# Antibody swaps against a DUF2344 domain-containing protein

The target was a DUF2344 domain-containing protein from unclassified Candidatus Omnitrophota.

Target sequence (residues cited without a prefix): MYRINFVFTKTGMMKYISHLDLMRTLARAMRRAGLPLKLSEGFSPHPKLSLKRALKLGVESENEEGSIILSLPVPPDQFKEKLQPQLPEGIRIKDVHGNFN

Starting antibody Fv (heavy chain H: and light chain L:, each numbered sequentially): VH: DVQLQESGPSLVKPSQTLSLTCSVTGDSITYGEWSWIRKFPGNRLEYMGFVDTYGDTDYNPSLKSRISITRDTSKNQYYLDLNSVTTEDTATYYCANNNLDYWGQGTLVTVSA VL: DIVLTQSPATLSVTPGNSVSLSCRASQSVSSFLHWYQQKSHESPRLLIKYASTRESGIPSRFSGSGSGTDFTLSINSVETEDFGMYFCQQSGNYPSTFGGGTKLEIK

A model of the two together, with the target as the first chain:
């Protein structure tokens, strides 16, 4: 399993979406990007996406962090390159780090 | 503003389970990642693990068979259980959000016969 | 686990002088490196996040730099309230790890 950590912005109109809507937005963008997402176990599987914190509505940030577990390795630059075009304005990927070793 | 406060016993006997509570105010623990960290004598810090929005956990492999982190979102509390403690587990235990920008005050737990 | 090596272990400085504290990672953590101050009987206080971003409320005399494996915390014109322990912490590889600390003390 391959864990990717990423830093992103939540700015502009995106500061008004809820935490769960942000998670859905990210997960859907990752699916549209064709990323090989690892799903959780159980009866209602979901992508193994986790965000470190929930911002209150209306609060902007330049430095939010999340992680996603992939079923196949994807180089960090390629992850960002595939994902960014699928994200709405206000969500920009700033840095990506992956554990390939 | 988010505040975290640890509570639990300050003295635990070897082979027992160390159990701590983190009470959180000013934010809901339902969302985000909530962690435990400990500081040993001699200023060595160790990240222990976290619980996430889905209630899933991820633990430091050095503790994997002994550690359990759970939460109760209705009380806005999350918990640390560390089984089979030894004197090497004597430390100040902190709860914190997983960005590690909000920390509790810390609680010293001594493991002694 | 990623080992973070901080140097020097102790740094003695006269207030008003500037210092740099080093943190070196055993393998790249990209920009996922953070700096904390901890004074006696207090919890750690986040100073710098993601190598170079100052946390809100932190004086501008604190700055961070570096990426990958080599990171520096700089304190320009050290003030008496700056004495204490400084730790680096990485969040790029799980589990997160901390450096051994640098003690900043009055010369």

All structures and outcomes here were predicted by a model, not measured in an experiment.

## Aspartate in place of H:Glu33, valine in place of L:Phe32, asparagine in place of L:Tyr50

This mutant was predicted to be strongly deleterious relative to the starting design, the first incumbent, and had no reliable binding pose. In CDR-H1, H:Glu33 had hydrogen-bonded to the target's Ser50 and paired backbones with Lys52. L:Phe32 (CDR-L1) had covered the target's strands around Val7, while L:Tyr50 (CDR-L2) hydrogen-bonded to Glu65. Every replacement was shorter, so lost reach was a plausible cause.

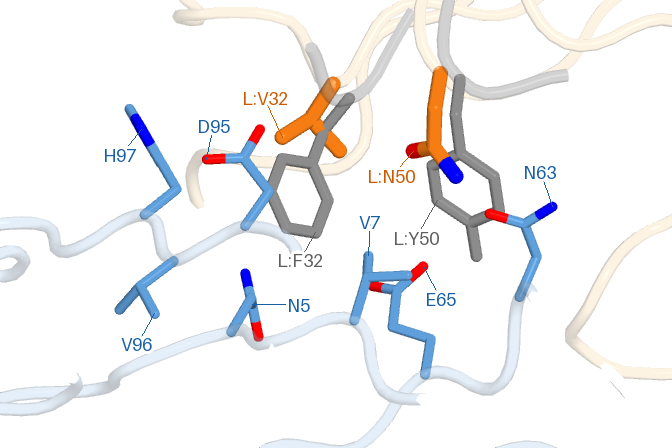
L:Val32 and L:Asn50 overlaid on the earlier pose near Val7 and Glu65, with old side chains gray, new ones orange and target residues blue. Only one of the repeated predictions is pictured each time, with dashes for its possible hydrogen bonds; some don't hold up in repeat predictions, and the text doesn't count them.

## Tyrosine in place of H:Asn99, phenylalanine in place of H:Asp101

These CDR-H3 swaps were predicted to be highly deleterious, leaving the docking uncertain. H:Asn99 had rested against the target's Arg53, and H:Asp101 had formed a salt bridge with it. The aromatic rings removed that charge pairing and may have crowded the loop.

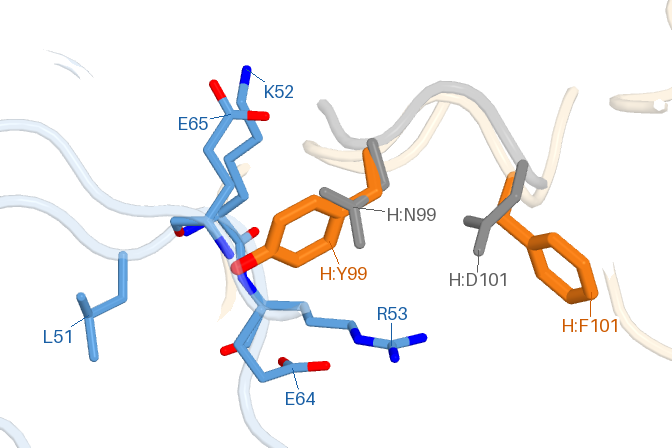
H:Tyr99 and H:Phe101 overlaid on the earlier pose near Lys52 and Arg53.

## Tyrosine in place of H:Asp27 and H:Gly32, threonine in place of H:Asp101

The prediction was again strongly deleterious, with no dependable pose. In CDR-H1, H:Asp27 had only grazed Ala54, and H:Gly32 had lain close to His19 and the Leu51–Arg53 stretch. Threonine could not preserve the Arg53 salt bridge, but crowding by tyrosine was also possible.

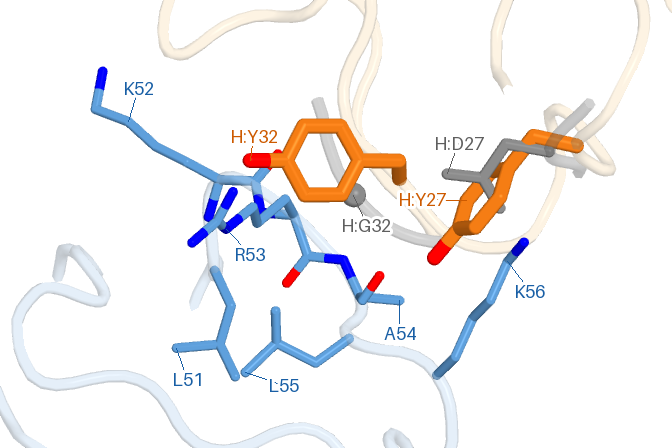
H:Tyr27 and H:Tyr32 overlaid on the earlier pose beside Leu51 through Lys56.

## Aspartate in place of H:Asn98, threonine in place of L:Ser30, lysine in place of L:Tyr50

Together these swaps were predicted to be deleterious. H:Asp98 turned a faint CDR-H3 contact with Lys52 into a salt bridge, L:Lys50 formed one with Glu65, and further polar contacts appeared along the heavy chain. However, L:Thr30 lacked the serine's hydrogen bond to His97, L:Lys50 missed the tyrosine's contact with Asn63, and L:Phe32 lost touch with Glu65. The new charge pairs apparently did not compensate for a looser light-chain fit.

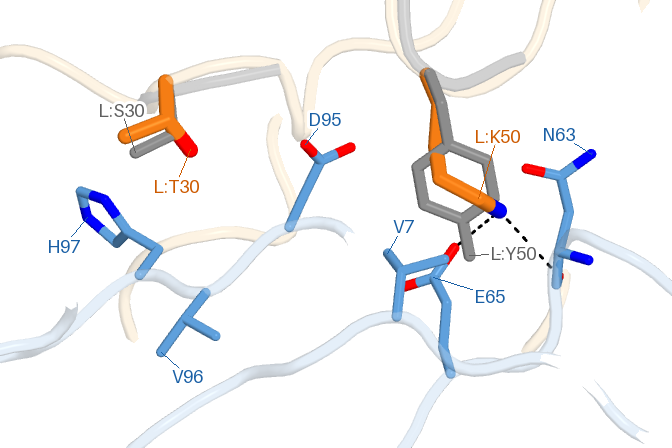
L:Lys50 and L:Thr30 with Val7, Asn63, Glu65 and His97.

## Leucine in place of L:Phe32 and L:Thr53, alanine in place of L:Gly92

A strongly deleterious effect was predicted, and the antibody could not be placed reliably. L:Thr53 (CDR-L2) had only brushed Asn63, while L:Gly92 (CDR-L3) had bonded to Asn5 through its backbone. L:Phe32 had the broadest footprint, making its loss the leading suspect, though it was not isolated here.

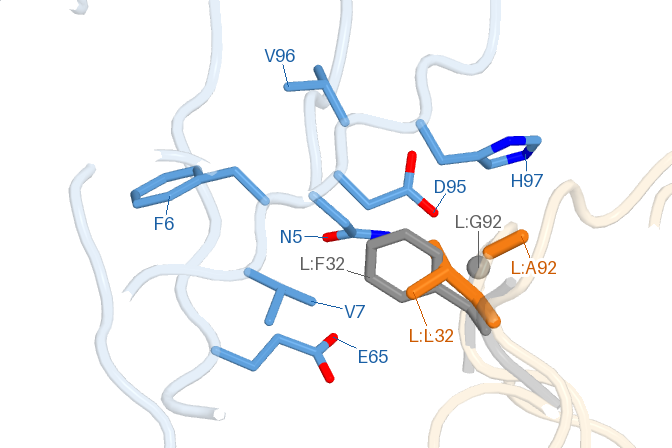
L:Leu32 and L:Ala92 overlaid on the earlier pose near Asn5, Val7 and His97.

## Tyrosine in place of L:Ser30

Alone, this swap was predicted to be severely deleterious, with no settled pose. The CDR-L1 serine had sat against His97 and hydrogen-bonded to it. Tyrosine carries its hydroxyl much farther out, so it probably could not reproduce that close fit.

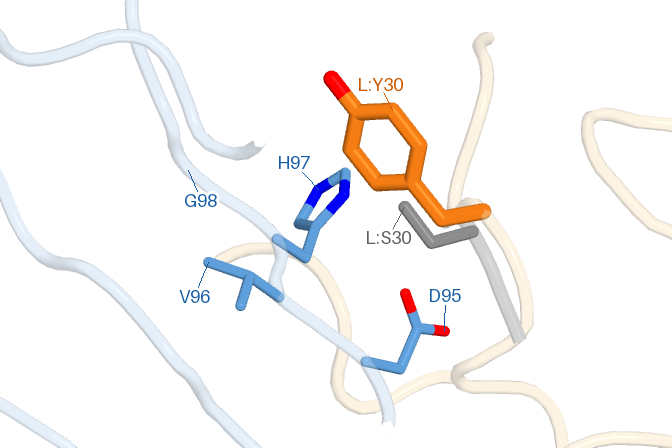
L:Tyr30 overlaid on the earlier pose near Asp95 and His97.

## Phenylalanine in place of H:Tyr54, leucine in place of L:Phe32

The pair was predicted to be highly deleterious and gave no trustworthy pose. H:Tyr54 (CDR-H2) had leaned on Met23, in a target helix, and on His46. Its swap removed only a hydroxyl with no evident bond to the target, so suspicion fell more on the lost ring of L:Phe32.

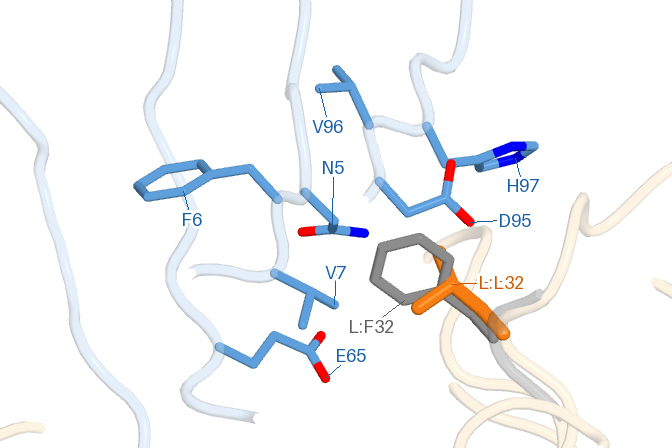
L:Leu32 overlaid on the earlier pose near Asn5, Val7 and Asp95.

## Tyrosine in place of L:Ser31

This CDR-L1 swap was predicted to be strongly deleterious, leaving the binding mode unclear. The serine had hydrogen-bonded to Asp95 through both backbone and side chain. Such an arrangement suits a short hydroxyl group, and a bulky ring likely pushed the partners apart.

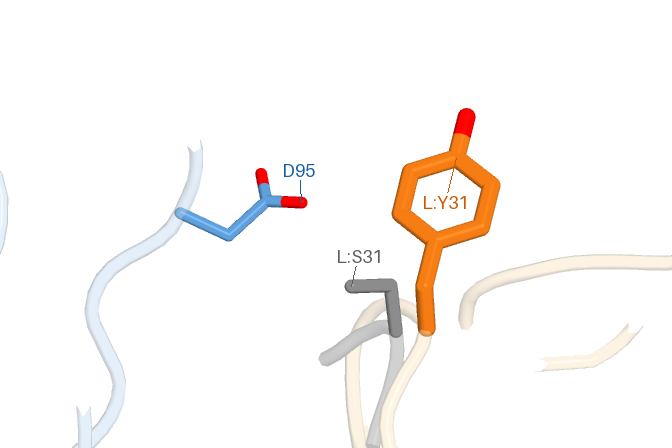
L:Tyr31 beside the target's Asp95.

## Proline in place of H:Gly32

Proline was predicted to be deleterious. It pressed against Lys52, Arg53 and Ala54, where glycine had made only glancing contacts, but neighbouring H:Glu33 lost its packing and backbone hydrogen bond with Lys52. The rigid ring seemed to fill space at the expense of backbone pairing.

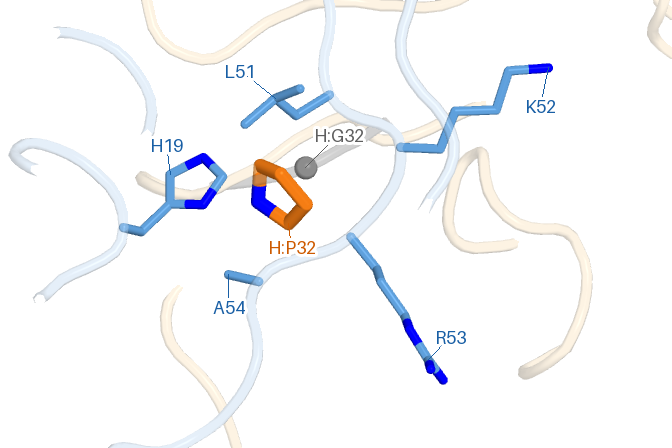
H:Pro32 with His19, Lys52, Arg53 and Ala54.

## Phenylalanine in place of H:Tyr54, alanine in place of L:Ser28, arginine in place of L:Asn93

The model predicted a severely deleterious result without a credible pose. L:Ser28 (CDR-L1) had hardly reached His97, whereas L:Asn93 (CDR-L3) had hydrogen-bonded to His97 and Asn99. Long, charged arginine may have fitted poorly there, although the H:Tyr54 swap could not be cleared.

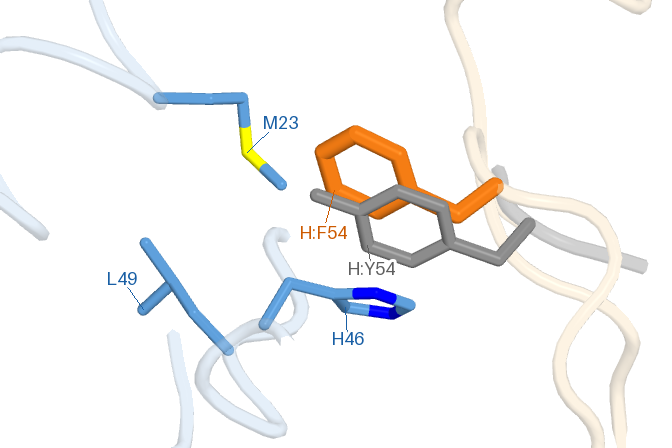
H:Phe54 with Met23, His46 and Leu49.

## Leucine in place of H:Gly32

Leucine was predicted to be strongly deleterious, and no pose could be trusted. With the proline result, this suggested that glycine's faint contacts marked a tight approach to the Lys52 loop, with no room for a sizeable side chain.

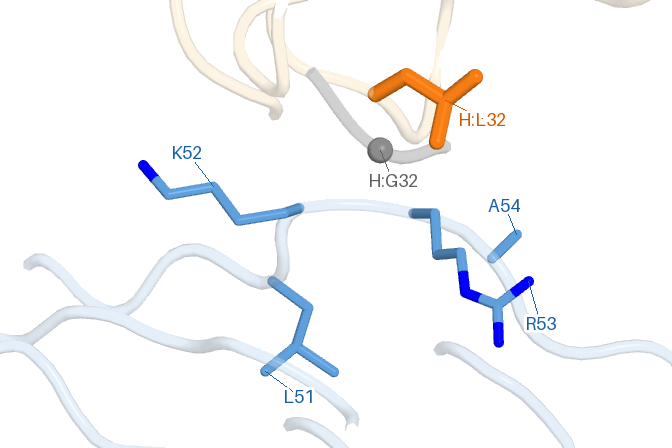
H:Leu32 beside Leu51, Lys52, Arg53 and Ala54.

## Alanine in place of L:Gly92

This swap was predicted to be beneficial, and the mutant became the incumbent. Alanine added contact with His97, and the position's backbone hydrogen bond moved from Asn5 to Asn99. A methyl group probably filled a small gap against the target strand. The earlier setback involving this alanine therefore likely came from the accompanying leucines.

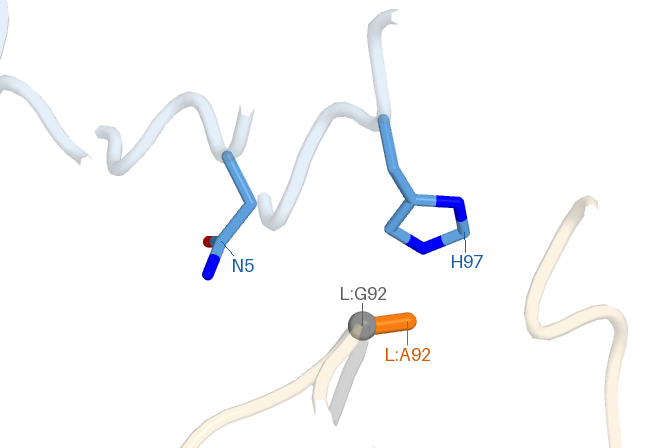
L:Ala92 with Asn5 and His97.

## Glutamate in place of H:Asn98, arginine in place of L:Ser91

Against the new incumbent, these swaps were predicted to be highly deleterious, with the docking unresolved. In that incumbent, H:Asn98 lay against Lys52, and L:Ser91 (CDR-L3) hydrogen-bonded to Glu65 and, through its backbone, Asn5. Both new charges complemented nearby target residues, but the longer side chains may not have fitted.

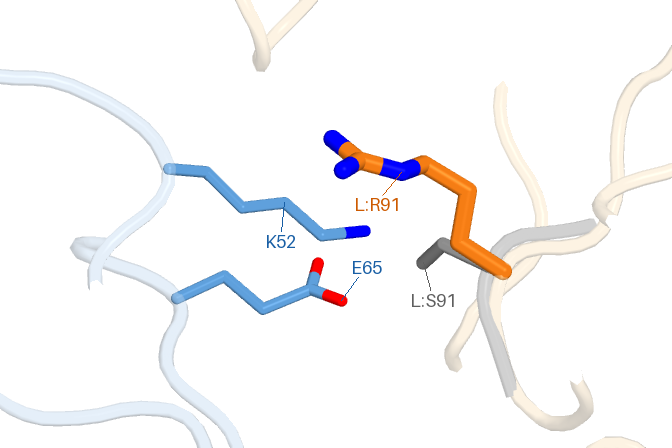
L:Arg91 overlaid on the earlier pose near Lys52 and Glu65.

## Leucine in place of L:Phe32

On its own, leucine was predicted to be strongly deleterious and yielded no reliable pose. Phenylalanine had spanned Asn5, Phe6, Val7, Glu65, Asp95 and His97. Hydrophobicity alone seemed insufficient: a flat ring can lie across neighbouring strands as a branched side chain cannot. This could also explain the earlier mutants lacking that ring.

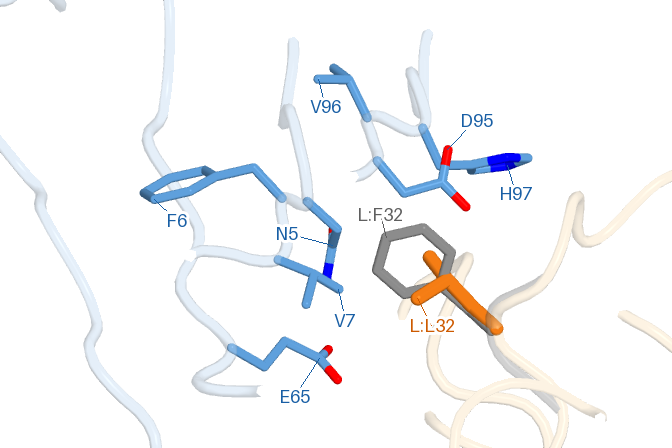
L:Leu32 overlaid on the earlier pose near Asn5, Phe6, Val7 and His97.

## Threonine in place of L:Ser30, arginine in place of L:Asn93

This combination was predicted to be severely deleterious, with no convincing placement. In the incumbent, L:Ser30 hydrogen-bonded to His97 and L:Asn93 rested on Asn99. An earlier mutant had kept its pose with L:Thr30, whereas neither arginine mutant did, which pointed tentatively to the arginine.

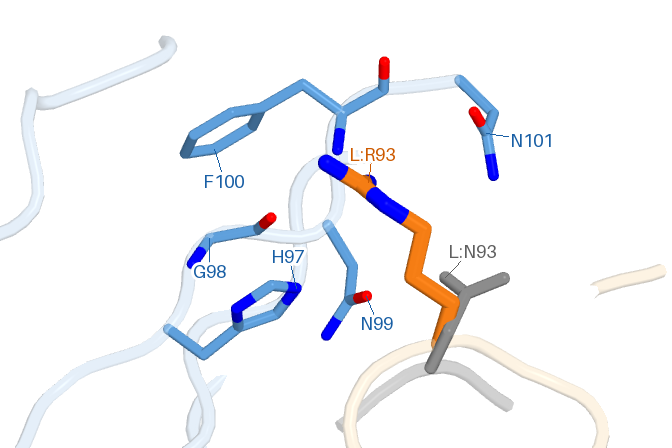
L:Arg93 overlaid on the earlier pose near His97 and Asn99.

## Asparagine in place of H:Asp52, alanine in place of H:Asn99

The pair was predicted to be beneficial and joined L:Ala92 in the incumbent. In CDR-H2, H:Asn52 hydrogen-bonded to Ser50, where aspartate had lacked a stable contact, and H:Ala99 still touched Arg53. H:Glu33 gained a salt bridge to Lys52 but no longer packed against Ser50, and H:Asn98 lost its packing with Lys52. Removing a negative charge near H:Glu33 may have helped, as may trimming CDR-H3; their effects were not separated.

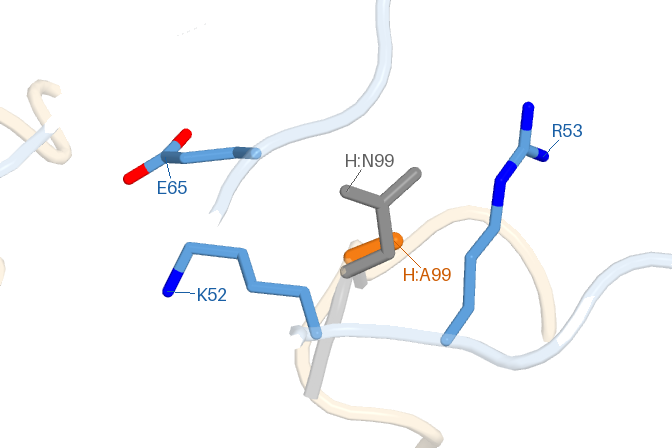
H:Ala99 with Lys52, Arg53 and Glu65.

## Methionine in place of H:Tyr31, histidine in place of H:Thr53, aspartate in place of L:Tyr94

These swaps were predicted to be beneficial, and all were carried forward. H:Met31 (CDR-H1) kept the contact with His19 and traded Leu20 for Ala54. H:His53 (CDR-H2) stayed against Met23, although H:Tyr54 lost that contact. In CDR-L3, where tyrosine had only skimmed Arg3 and Asn99, L:Asp94 formed a salt bridge with the former and a hydrogen bond with the latter. That was the most obvious chemical gain, but no mutant tested it alone.

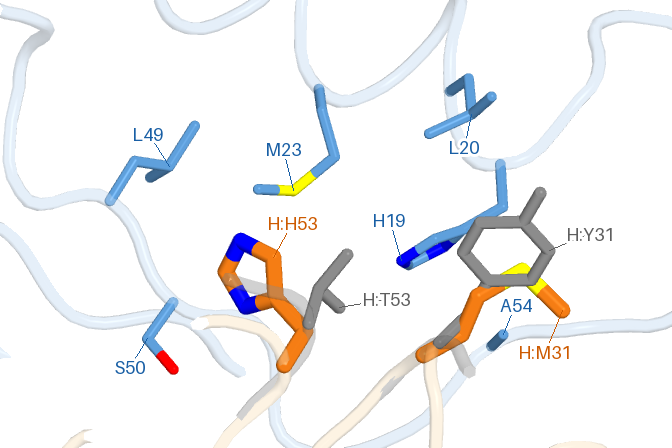
H:Met31 and H:His53 with His19, Leu20, Met23 and Ala54.

## The resulting design and what the target favored

The best design combined H:Met31, H:Asn52, H:His53, H:Ala99, L:Ala92 and L:Asp94. It was predicted to be far better than the start, with a confidently modelled interface.

Final sequence: VH: DVQLQESGPSLVKPSQTLSLTCSVTGDSITMGEWSWIRKFPGNRLEYMGFVNHYGDTDYNPSLKSRISITRDTSKNQYYLDLNSVTTEDTATYYCANNALDYWGQGTLVTVSA VL: DIVLTQSPATLSVTPGNSVSLSCRASQSVSSFLHWYQQKSHESPRLLIKYASTRESGIPSRFSGSGSGTDFTLSINSVETEDFGMYFCQQSANDPSTFGGGTKLEIK

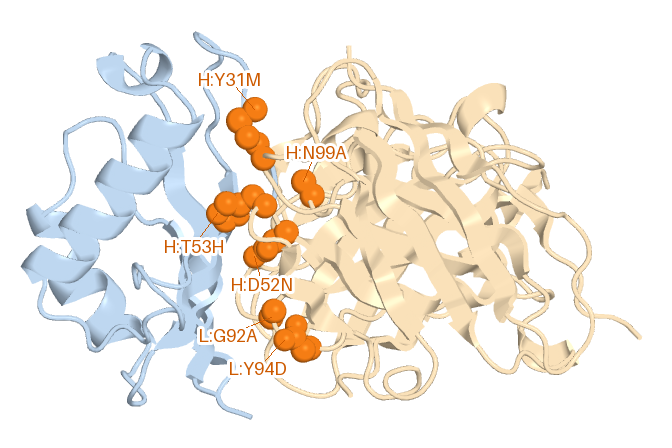
The whole final complex, with the target pale blue, the binder pale orange and side chains that differ from the start as orange spheres.

On the target's strands, the predictions favored an aromatic ring at L:Phe32, short hydroxyl side chains at L:Ser30 and L:Ser31 facing His97 and Asp95, and a methyl group at L:Ala92. L:Tyr50, L:Ser91 and L:Asn93 supplied polar contacts to Glu65 and His97, though they were only swapped in combination.

Along the Ser50–Arg53 stretch, the predictions favored a close backbone approach at H:Gly32, with H:Glu33 and H:Asn52 bonding to Ser50 and a small H:Ala99 beside Arg53. The best design met the target's basic residues with acids: H:Glu33 at Lys52, H:Asp101 at Arg53, and H:Asp58 and L:Asp94 at Arg3. H:Met31 and H:His53 covered the helical His19 and Met23.

The predictions argued against bulk at H:Gly32, L:Ser30 or L:Ser31, against an aliphatic replacement for L:Phe32 and, less certainly, against arginine in CDR-L3 or losing the acid at H:Asp101. Added salt bridges appeared useful only where the existing close fit survived.